The target is ribonuclease VapC from Nostocales.

Target sequence: MGYLLDTNIVTYILKKNLTLNNKLRQVTRYGEEVFISCITYYEVKRGLLALNATRQLADFHQFCIDYDVLYLDDLEIIETACRIHADLKKKGRPIQDADVLIAATAITRGLILVSNDSDMGRVEEIELENWVEI

Starting binder: DDDEEEEEEEEEELELQYPIIKQMLQQYKKAAEEVGSAEALAIADAIADILEAVKSGEISDLDDIHDALFDAFILLMEAGREIERARLQ

Computed backbone of the complex, before any changes:
């Protein structure tokens, strides 16, 4: 079983949230794989660079050594993202492009998305866990 | 000796971070007002409270200031997402 962490979850891990770090440690000890999307990598790093957050940049770099970054390297991810976007737009409940791409990555790769954003529940095909409220 | 050098580097980093966060807060507050996002404005108020606590010395320990400014940064990311959410509606 594999997990994809969304952007907010990664920032809480960098903030040393005990619940999330304990859960992450538990999941990896059981041999589960944990990933982040290149979209999350972009969102986190652009902010840390703008802030000159040297400590958190080092922590994030180590995090990306410990867990693999998944790229948009399969057209099926983009096809899935297009379907998600079109479906939510027709329902009048769009979500941000970054979130669509993250969700599409999770769906195409058969991963459970870890997020505390209830808007992710709008995506019908998503398997979602919220580690913040566990 | 190493402790003093580390503290001086941390103080310099925090001195750079504070004005960056303050500038981003002003930009996001203006954007939140333009889109009419009550959620983003509430987050902006929380960020402003953090910045005031740092400025006033209510938060004065270097590690606590570092944590507070990182909390403010996380809130800025959340505010930015709320502003984009409002634009999509």
């Amino acid at each position: 079983m594999g997990y994809l962490l969304d952007t907010n979850i990664v920032t809480y891990i960098l903030k040393k949230n005990l619940t999330l770090n304990n859960k992450l440690r538990q999941v990896t000890r059981y041999g589960e794989e944990v990933f982040i999307s290149c979209i999350t990598y972009y969102e986190v790093k652009r902010g840390l660079l703008a802030l000159n957050a040297t400590r958190q940049l080092a922590d994030f770099h180590q995090f990306c050594i410990d867990y693999d970054v998944l790229y948009l390297d399969d057209l099926e991810i983009i096809e899935t993202a297009c379907r998600i976007h079109a479906d939510l737009k027709k329902k009048g409940r769009p979500i941000q492009d970054a979130d669509v791409l993250i969700a599409a990555t999770a769906i195409t790769r058969g991963l459970i998305l870890v997020s505390n954003d209830s808007d992710m529940g709008r995506v019908e095909e998503i398997e979602l866990e919220n580690w913040v409220e566990i | 000796d190493d402790d003093e050098e580390e503290e001086e580097e941390e103080e310099e980093e925090l001195e750079l971070q504070y004005p960056i966060i303050k500038q981003m807060l002003q930009q996001y507050k203006k954007a939140a007002e333009e889109v009419g996002s009550a959620e983003a404005l509430a987050i902006a108020d929380a960020i402003a409270d953090i910045l005031e606590a740092v400025k006033s010395g209510e938060i004065s320990d270097l590690d606590d200031i570092h944590d507070a400014l990182f909390d403010a940064f996380i809130l800025l990311m959340e505010a930015g997402r709320e502003i984009e959410r409002a634009r999509l509606q």

All structures and binding effects here are computed predictions, untested by experiment.

## Positions 20, 66, 70 and 81

Is the target held more firmly with tryptophan in place of the binder's Ile20, aspartate in place of His66, asparagine in place of Phe70 and tyrosine in place of Arg81? On the target, Ile20 touches Ala50 and Leu51, His66 meets Arg55 and Gln56, Phe70 rests against Leu14, Lys15, Leu48 and Gln56, and Arg81 pairs with Asp99 and Asp117.

No, predicted binding is far weaker. No reliable complex emerges, and the swaps share the blame. The starting design remains the parent, the best so far.

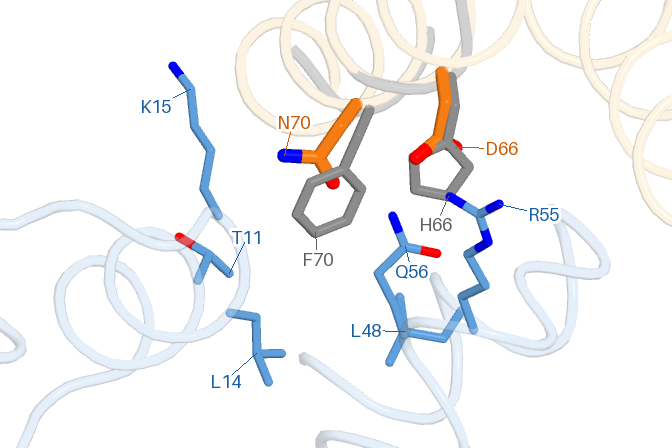
Asn70 and Asp66 overlaid on the parent's pose near target Lys15, Leu48 and Arg55, with old side chains gray, new ones orange and target residues blue. In every panel, a dashed line is a polar contact in that particular model; the text counts only contacts that most of the models share.

## Arginine at 77

Consider arginine in place of Met77, which lies on the binder's third helix against target Thr11. Does it raise, lower or preserve binding?

It raises predicted binding. Arg77 packs against target Thr7, hydrogen-bonds to Asn8 and forms a salt bridge with Glu43, polar partners that probably suit it better than methionine. This variant becomes the parent.

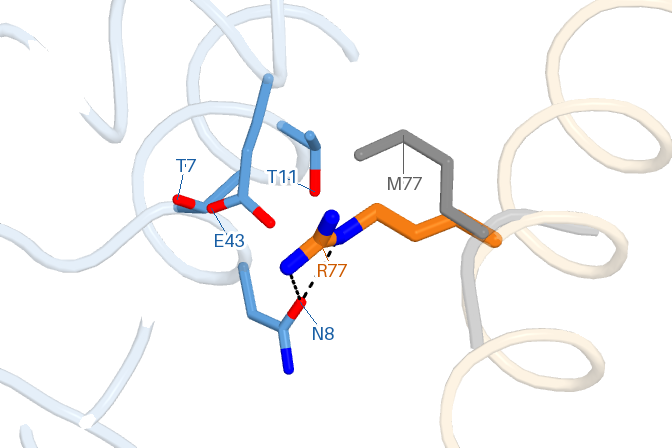
Arginine in place of Met77, beside target Thr7, Asn8, Thr11 and Glu43.

## Valine at 20

Gain, loss or no change from valine in place of Ile20, which rests on target Leu51 from the first helix?

Essentially no predicted change, so the parent stays. Val20 only grazes target Ala50, while binder Glu13 gains a hydrogen bond to target Thr54, possibly offsetting the lost packing.

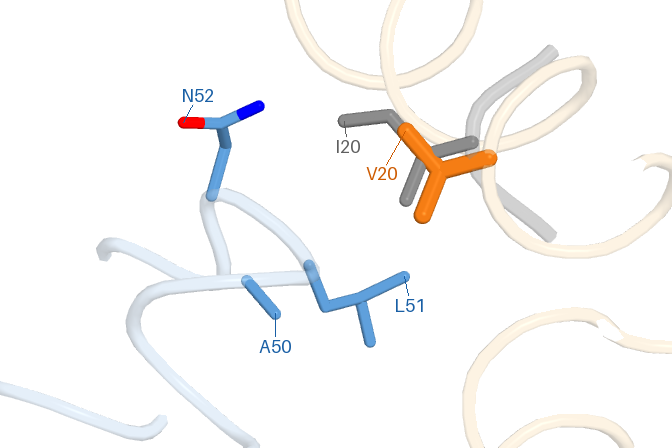
Valine in place of Ile20, near target Ala50 and Leu51.

## Tyrosine at 85

Does the binder lose affinity with tyrosine in place of Arg85, the salt-bridge partner of target Asp119?

Yes, predicted affinity falls sharply, with no dependable pose. This acidic patch likely needs a positive charge, which tyrosine lacks.

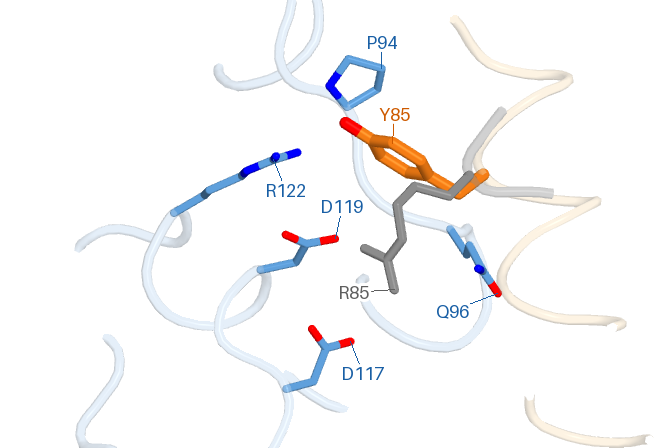
Tyrosine in place of Arg85, overlaid on the parent's pose near target Asp117 and Asp119.

## Tyrosine at 70

Would tyrosine in place of Phe70, which nestles among target Leu14, Lys15, Leu48 and Gln56, tighten the hold?

No, the predicted hold is far weaker, and the complex becomes uncertain. Tyrosine adds only a hydroxyl, suggesting that this snug, largely greasy site cannot accommodate a polar tip.

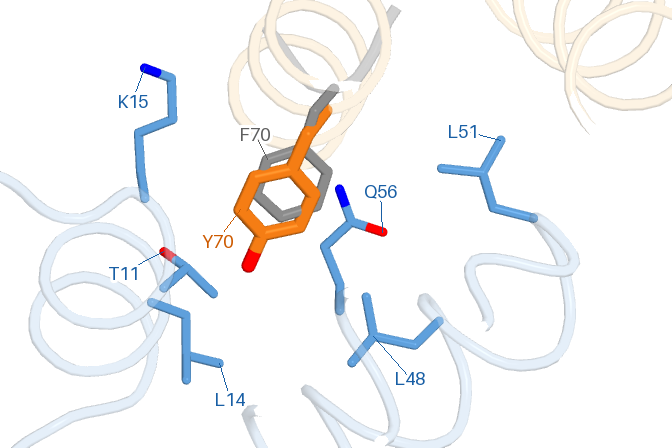
Tyrosine in place of Phe70, among target Leu14, Lys15, Leu48 and Gln56.

## Positions 15, 73, 77 and 86

Consider glutamine in place of Glu15, tryptophan in place of Phe73, glutamate in place of Arg77 and valine in place of Ala86. Phe73 touches target Gly47 and Leu51, Arg77 pairs with target Glu43, and the others make no steady contact. Does binding rise, fall or hold?

It is predicted to fall. Trp73 adds contact with target Ala50 and a hydrogen bond to Gly47's backbone, but Glu77 merely brushes Gly47. Putting an acid near Glu43 is a plausible cause, though untested alone.

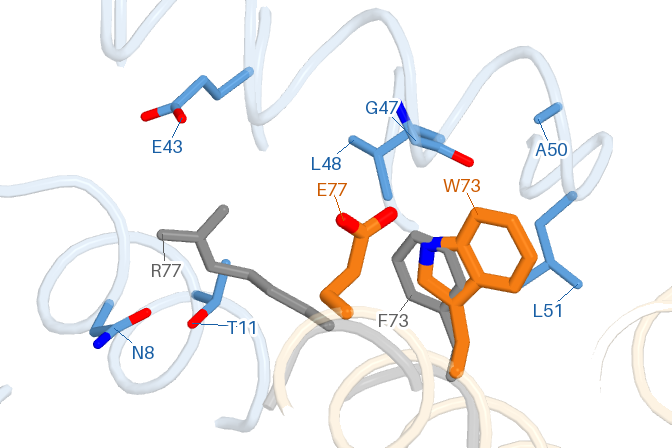
Tryptophan in place of Phe73 and glutamate in place of Arg77, near target Glu43, Gly47 and Leu51.

## Positions 13 and 70

Gain, loss or no change from tryptophan in place of Glu13, which hydrogen-bonds to target Thr54's backbone, plus tyrosine in place of Phe70, beside target Leu14 and Leu48?

A large predicted loss, without a credible pose. Tyr70 does that alone, so we learn little about Trp13.

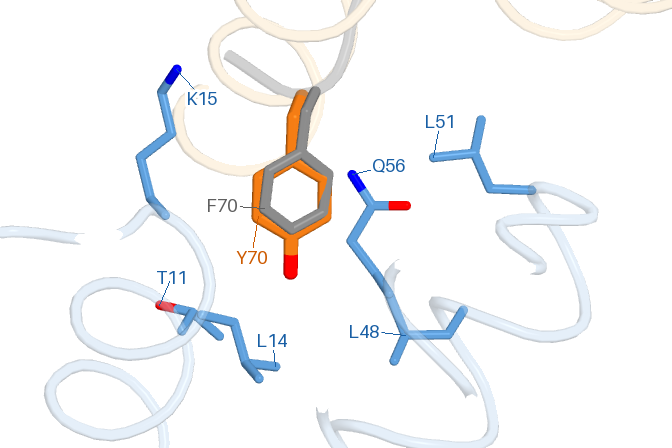
Tyrosine in place of Phe70, overlaid on the parent's pose near target Leu14 and Leu48.

## Histidine at 84

Does histidine in place of Glu84, which leans on target Gln96, cost affinity?

Yes, predicted affinity drops. His84 still leans on Gln96, so the contacts don't explain why.

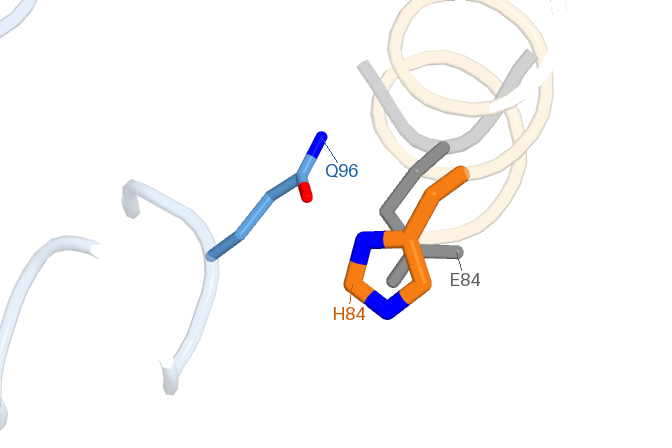
Histidine in place of Glu84, beside target Gln96.

## Leucine at 20

Is the target bound more firmly with leucine in place of Ile20, which packs against target Leu51?

No, less firmly in the prediction. Leu20 only skims target Ala50, Leu51 and Asn52. Since valine is tolerated, branching close to the backbone may matter more than size.

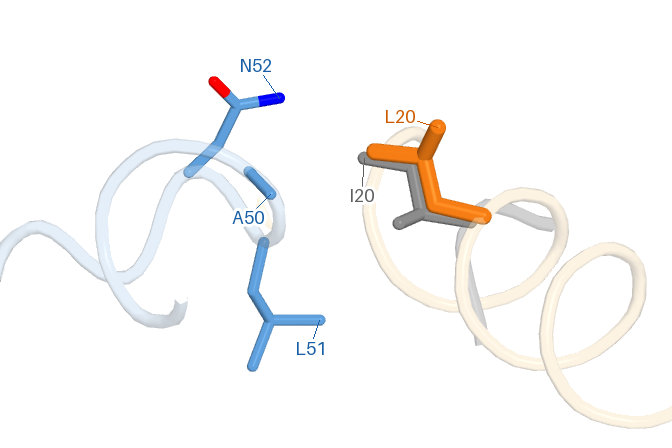
Leucine in place of Ile20, near target Ala50, Leu51 and Asn52.

## Positions 13, 77, 85 and 88

Consider lysine in place of each of Glu13, Arg77 and Arg85, with alanine in place of Leu88. The first three engage target Thr54, Glu43 and Asp119 respectively, while Leu88 covers target Pro94, Ile95 and Gln96. Is binding raised, lowered or preserved?

Predicted binding is greatly lowered, and no trustworthy pose remains. Charge reversal at 13, altered hydrogen bonding at 77 or lost packing at 88 could each contribute.

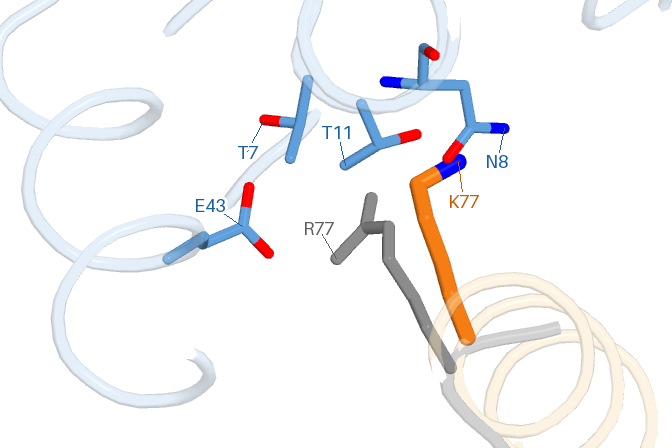
Lysine in place of Arg77, overlaid on the parent's pose near target Asn8 and Glu43.

## Valine at 77

Gain, loss or no change from valine in place of Arg77, which reaches target Thr7, Asn8 and Glu43?

A large predicted loss. Val77 hardly reaches Asn8, and binder Arg81 picks up the salt bridge with Glu43 without rescuing the variant. Position 77 apparently needs length and polar bonding.

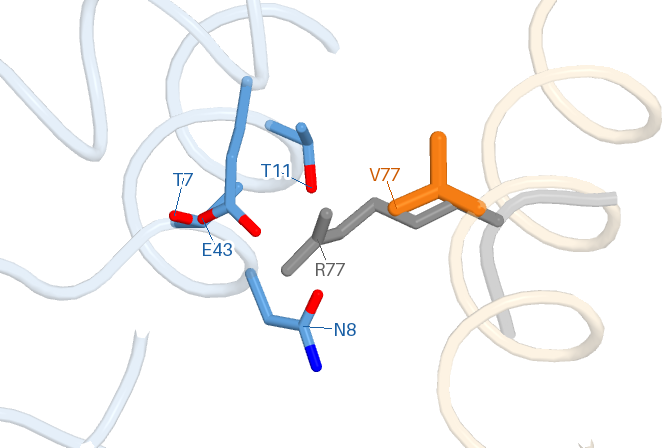
Valine in place of Arg77, near target Thr7, Asn8 and Glu43.

## Positions 13, 17, 70 and 85

Is affinity lost with serine in place of Glu13, isoleucine in place of Gln17, valine in place of Phe70 and histidine in place of Arg85? The original residues' target partners include Thr54, Leu51, Leu48 and Asp119, respectively.

Yes, predicted affinity plunges, and the binder finds no convincing placement. Valine may underfill the site at 70 and histidine is mostly uncharged, but neither effect is isolated.

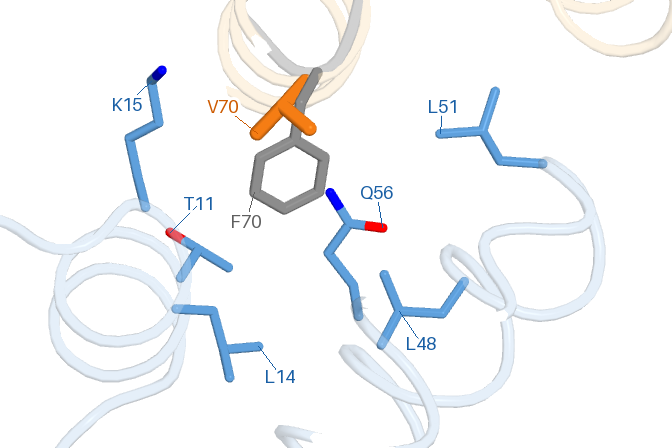
Valine in place of Phe70, overlaid on the parent's pose near target Leu14 and Leu48.

## Positions 16, 70, 74 and 81

Does the grip tighten with isoleucine in place of Leu16, tyrosine in place of Phe70, methionine in place of Ile74 and tyrosine in place of Arg81? On the target, Leu16 grazes Asn52, Phe70 sits against Leu14 and Leu48, Ile74 touches Tyr12 and Lys15, and Arg81 bonds to Gln96, Asp99 and Asp117.

No, the predicted grip is far weaker, with no reliable pose. Tyr70 could account for this, obscuring the other swaps.

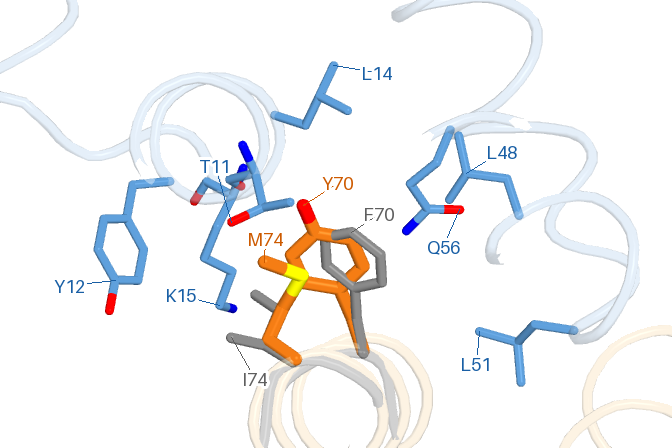
Tyrosine in place of Phe70 and methionine in place of Ile74, overlaid on the parent's pose near target Tyr12, Lys15 and Leu48.

## Positions 66 and 73

Consider aspartate in place of His66, which meets target Arg55 and Gln56, and tryptophan in place of Phe73, which lies over target Gly47 and Leu51. Does binding rise, fall or hold?

It rises in the prediction, making this the new parent. Asp66 forms a salt bridge with Arg55 and keeps the hydrogen bond to Gln56, while Trp73 extends to target Thr11 and Leu48. Binder Asp67 replaces Glu10 as another partner of Arg55, and Phe70 loses contact with Leu48.

Charge matching and broader packing may both help. Each swap appeared earlier in a losing variant, so a group's result need not apply to its members.

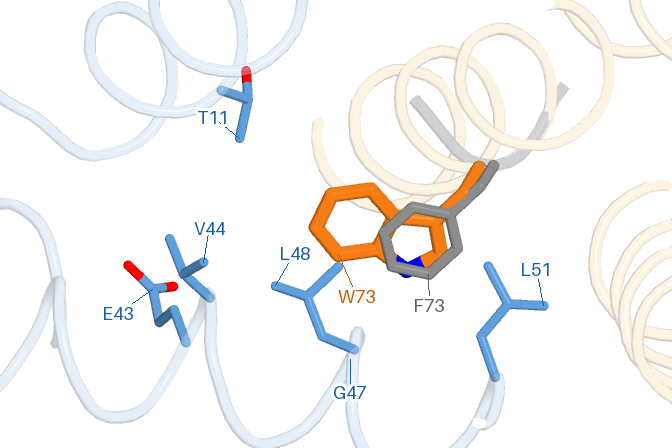
Tryptophan in place of Phe73, among target Thr11, Gly47, Leu48 and Leu51.

## Positions 16, 66, 77 and 85

Gain, loss or no change from glutamine in place of Leu16, serine in place of Asp66, asparagine in place of Arg77 and glutamine in place of Arg85? Leu16 brushes target Asn52, and the others form salt bridges with target Arg55, Glu43 and the Asp117/Asp119 pair, respectively.

A large predicted loss. Those bridges vanish, as does binder Asp67's to Arg55. Asn77 has no steady contact, and Gln85 instead hydrogen-bonds to target Pro94's backbone. Losing so much charge pairing is the likely cause.

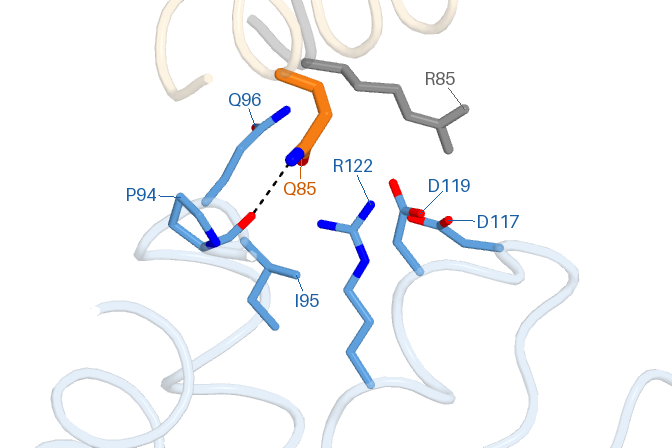
Glutamine in place of Arg85, near target Pro94, Asp117 and Asp119.

## Positions 10, 16, 47 and 85

Does affinity suffer with leucine in place of Glu10, glutamine in place of Leu16, valine in place of Ile47 and lysine in place of Arg85? Glu10 and Ile47 have no steady target contact, Leu16 skims target Asn52, and Arg85 pairs with target Asp117 and Asp119.

No, predicted affinity improves, and all four swaps enter the parent. Leu10 packs against target Arg55, Lys85 keeps the aspartate bridges, and contacts at 16 and 47 are unchanged. Binder Asp63 takes over from Asp67 at Arg55, and Glu78 packs against target Tyr12. The added packing may help, but no single swap can be credited.

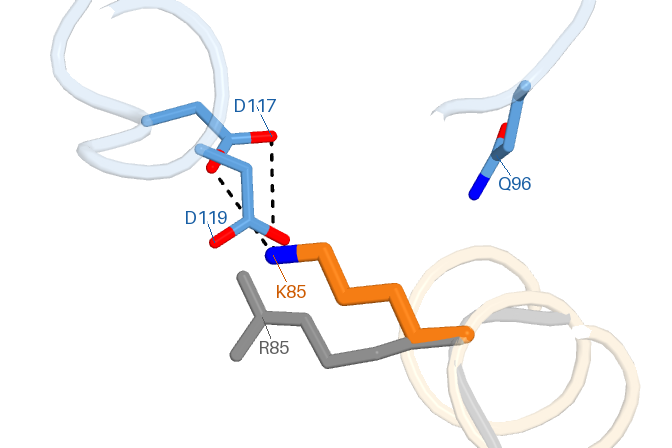
Lysine in place of Arg85, beside target Asp117 and Asp119.

## Asparagine at 75

Does asparagine in place of Leu75, which has no steady target contact, make binding firmer?

No, predicted binding is about as firm, and the parent stays. Asn75 also makes no lasting contact, which probably explains the tolerance.

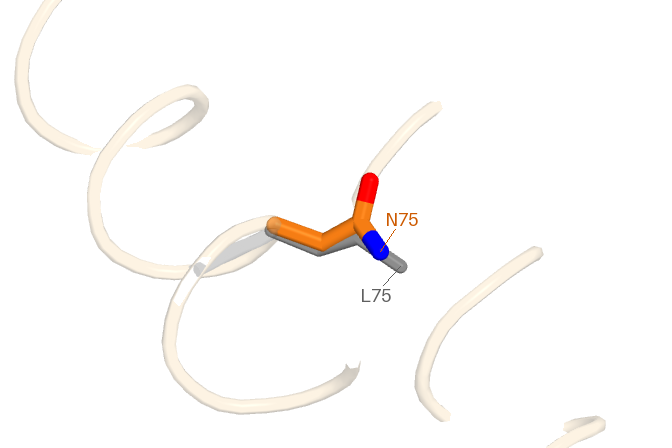
Asparagine in place of Leu75, with no target residue close enough to draw.

## Positions 13, 16, 63 and 73

Consider lysine in place of Glu13, threonine in place of Gln16, threonine in place of Asp63 and methionine in place of Trp73. On the target, Glu13 bonds to Thr54, Gln16 grazes Asn52, Asp63 pairs with Arg55, and Trp73 spans Thr11, Gly47, Leu48 and Leu51. Is binding raised, lowered or preserved?

Predicted binding drops steeply, leaving no dependable pose. Less negative charge near Arg55 and the missing aromatic ring are both plausible causes.

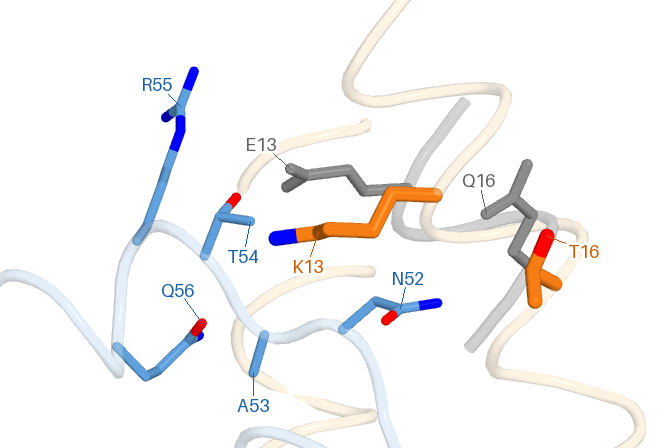
Lysine in place of Glu13 and threonine in place of Gln16, near target Asn52, Thr54 and Arg55.

## What VapC wants from a binder

The best design carries Leu10, Gln16, Val47, Asp66, Trp73, Arg77 and Lys85, and is predicted to bind far better than the start.

Final binder: DDDEEEEEELEEELEQQYPIIKQMLQQYKKAAEEVGSAEALAIADAVADILEAVKSGEISDLDDIDDALFDAWILLREAGREIEKARLQ

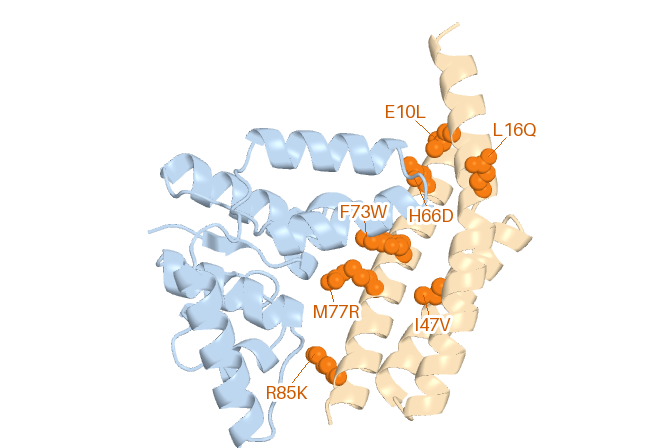
The final complex, with the target pale blue, the binder pale orange and side chains that differ from the start as orange spheres.

The predictions favor a third helix with a hydrophobic center: binder Phe70, Trp73 and Ile74 cover the surface formed by target Thr11, Leu14, Lys15, Leu48 and Leu51. From the first helix, Gln17, Ile20 and Ile21 close over Leu51, and Glu13 bonds to target Thr54.

On either side, they favor matching charges. Binder Asp63 and Asp66 face target Arg55, while Arg81 and a positive residue at 85 meet target Asp99, Asp117 and Asp119. Leu88 covers the target's Pro94 to Gln96 loop. Arginine is the best residue tried at 77, where it keeps its contacts with target Thr7 and Asn8, although its bridge to Glu43 is absent from the final model.

The swaps predicted to hurt on their own are tyrosine at 70 or 85 and valine at 77, all severely, along with leucine at 20 and histidine at 84. Preferences at the other interface positions are less certain, because they were changed only in groups or not at all.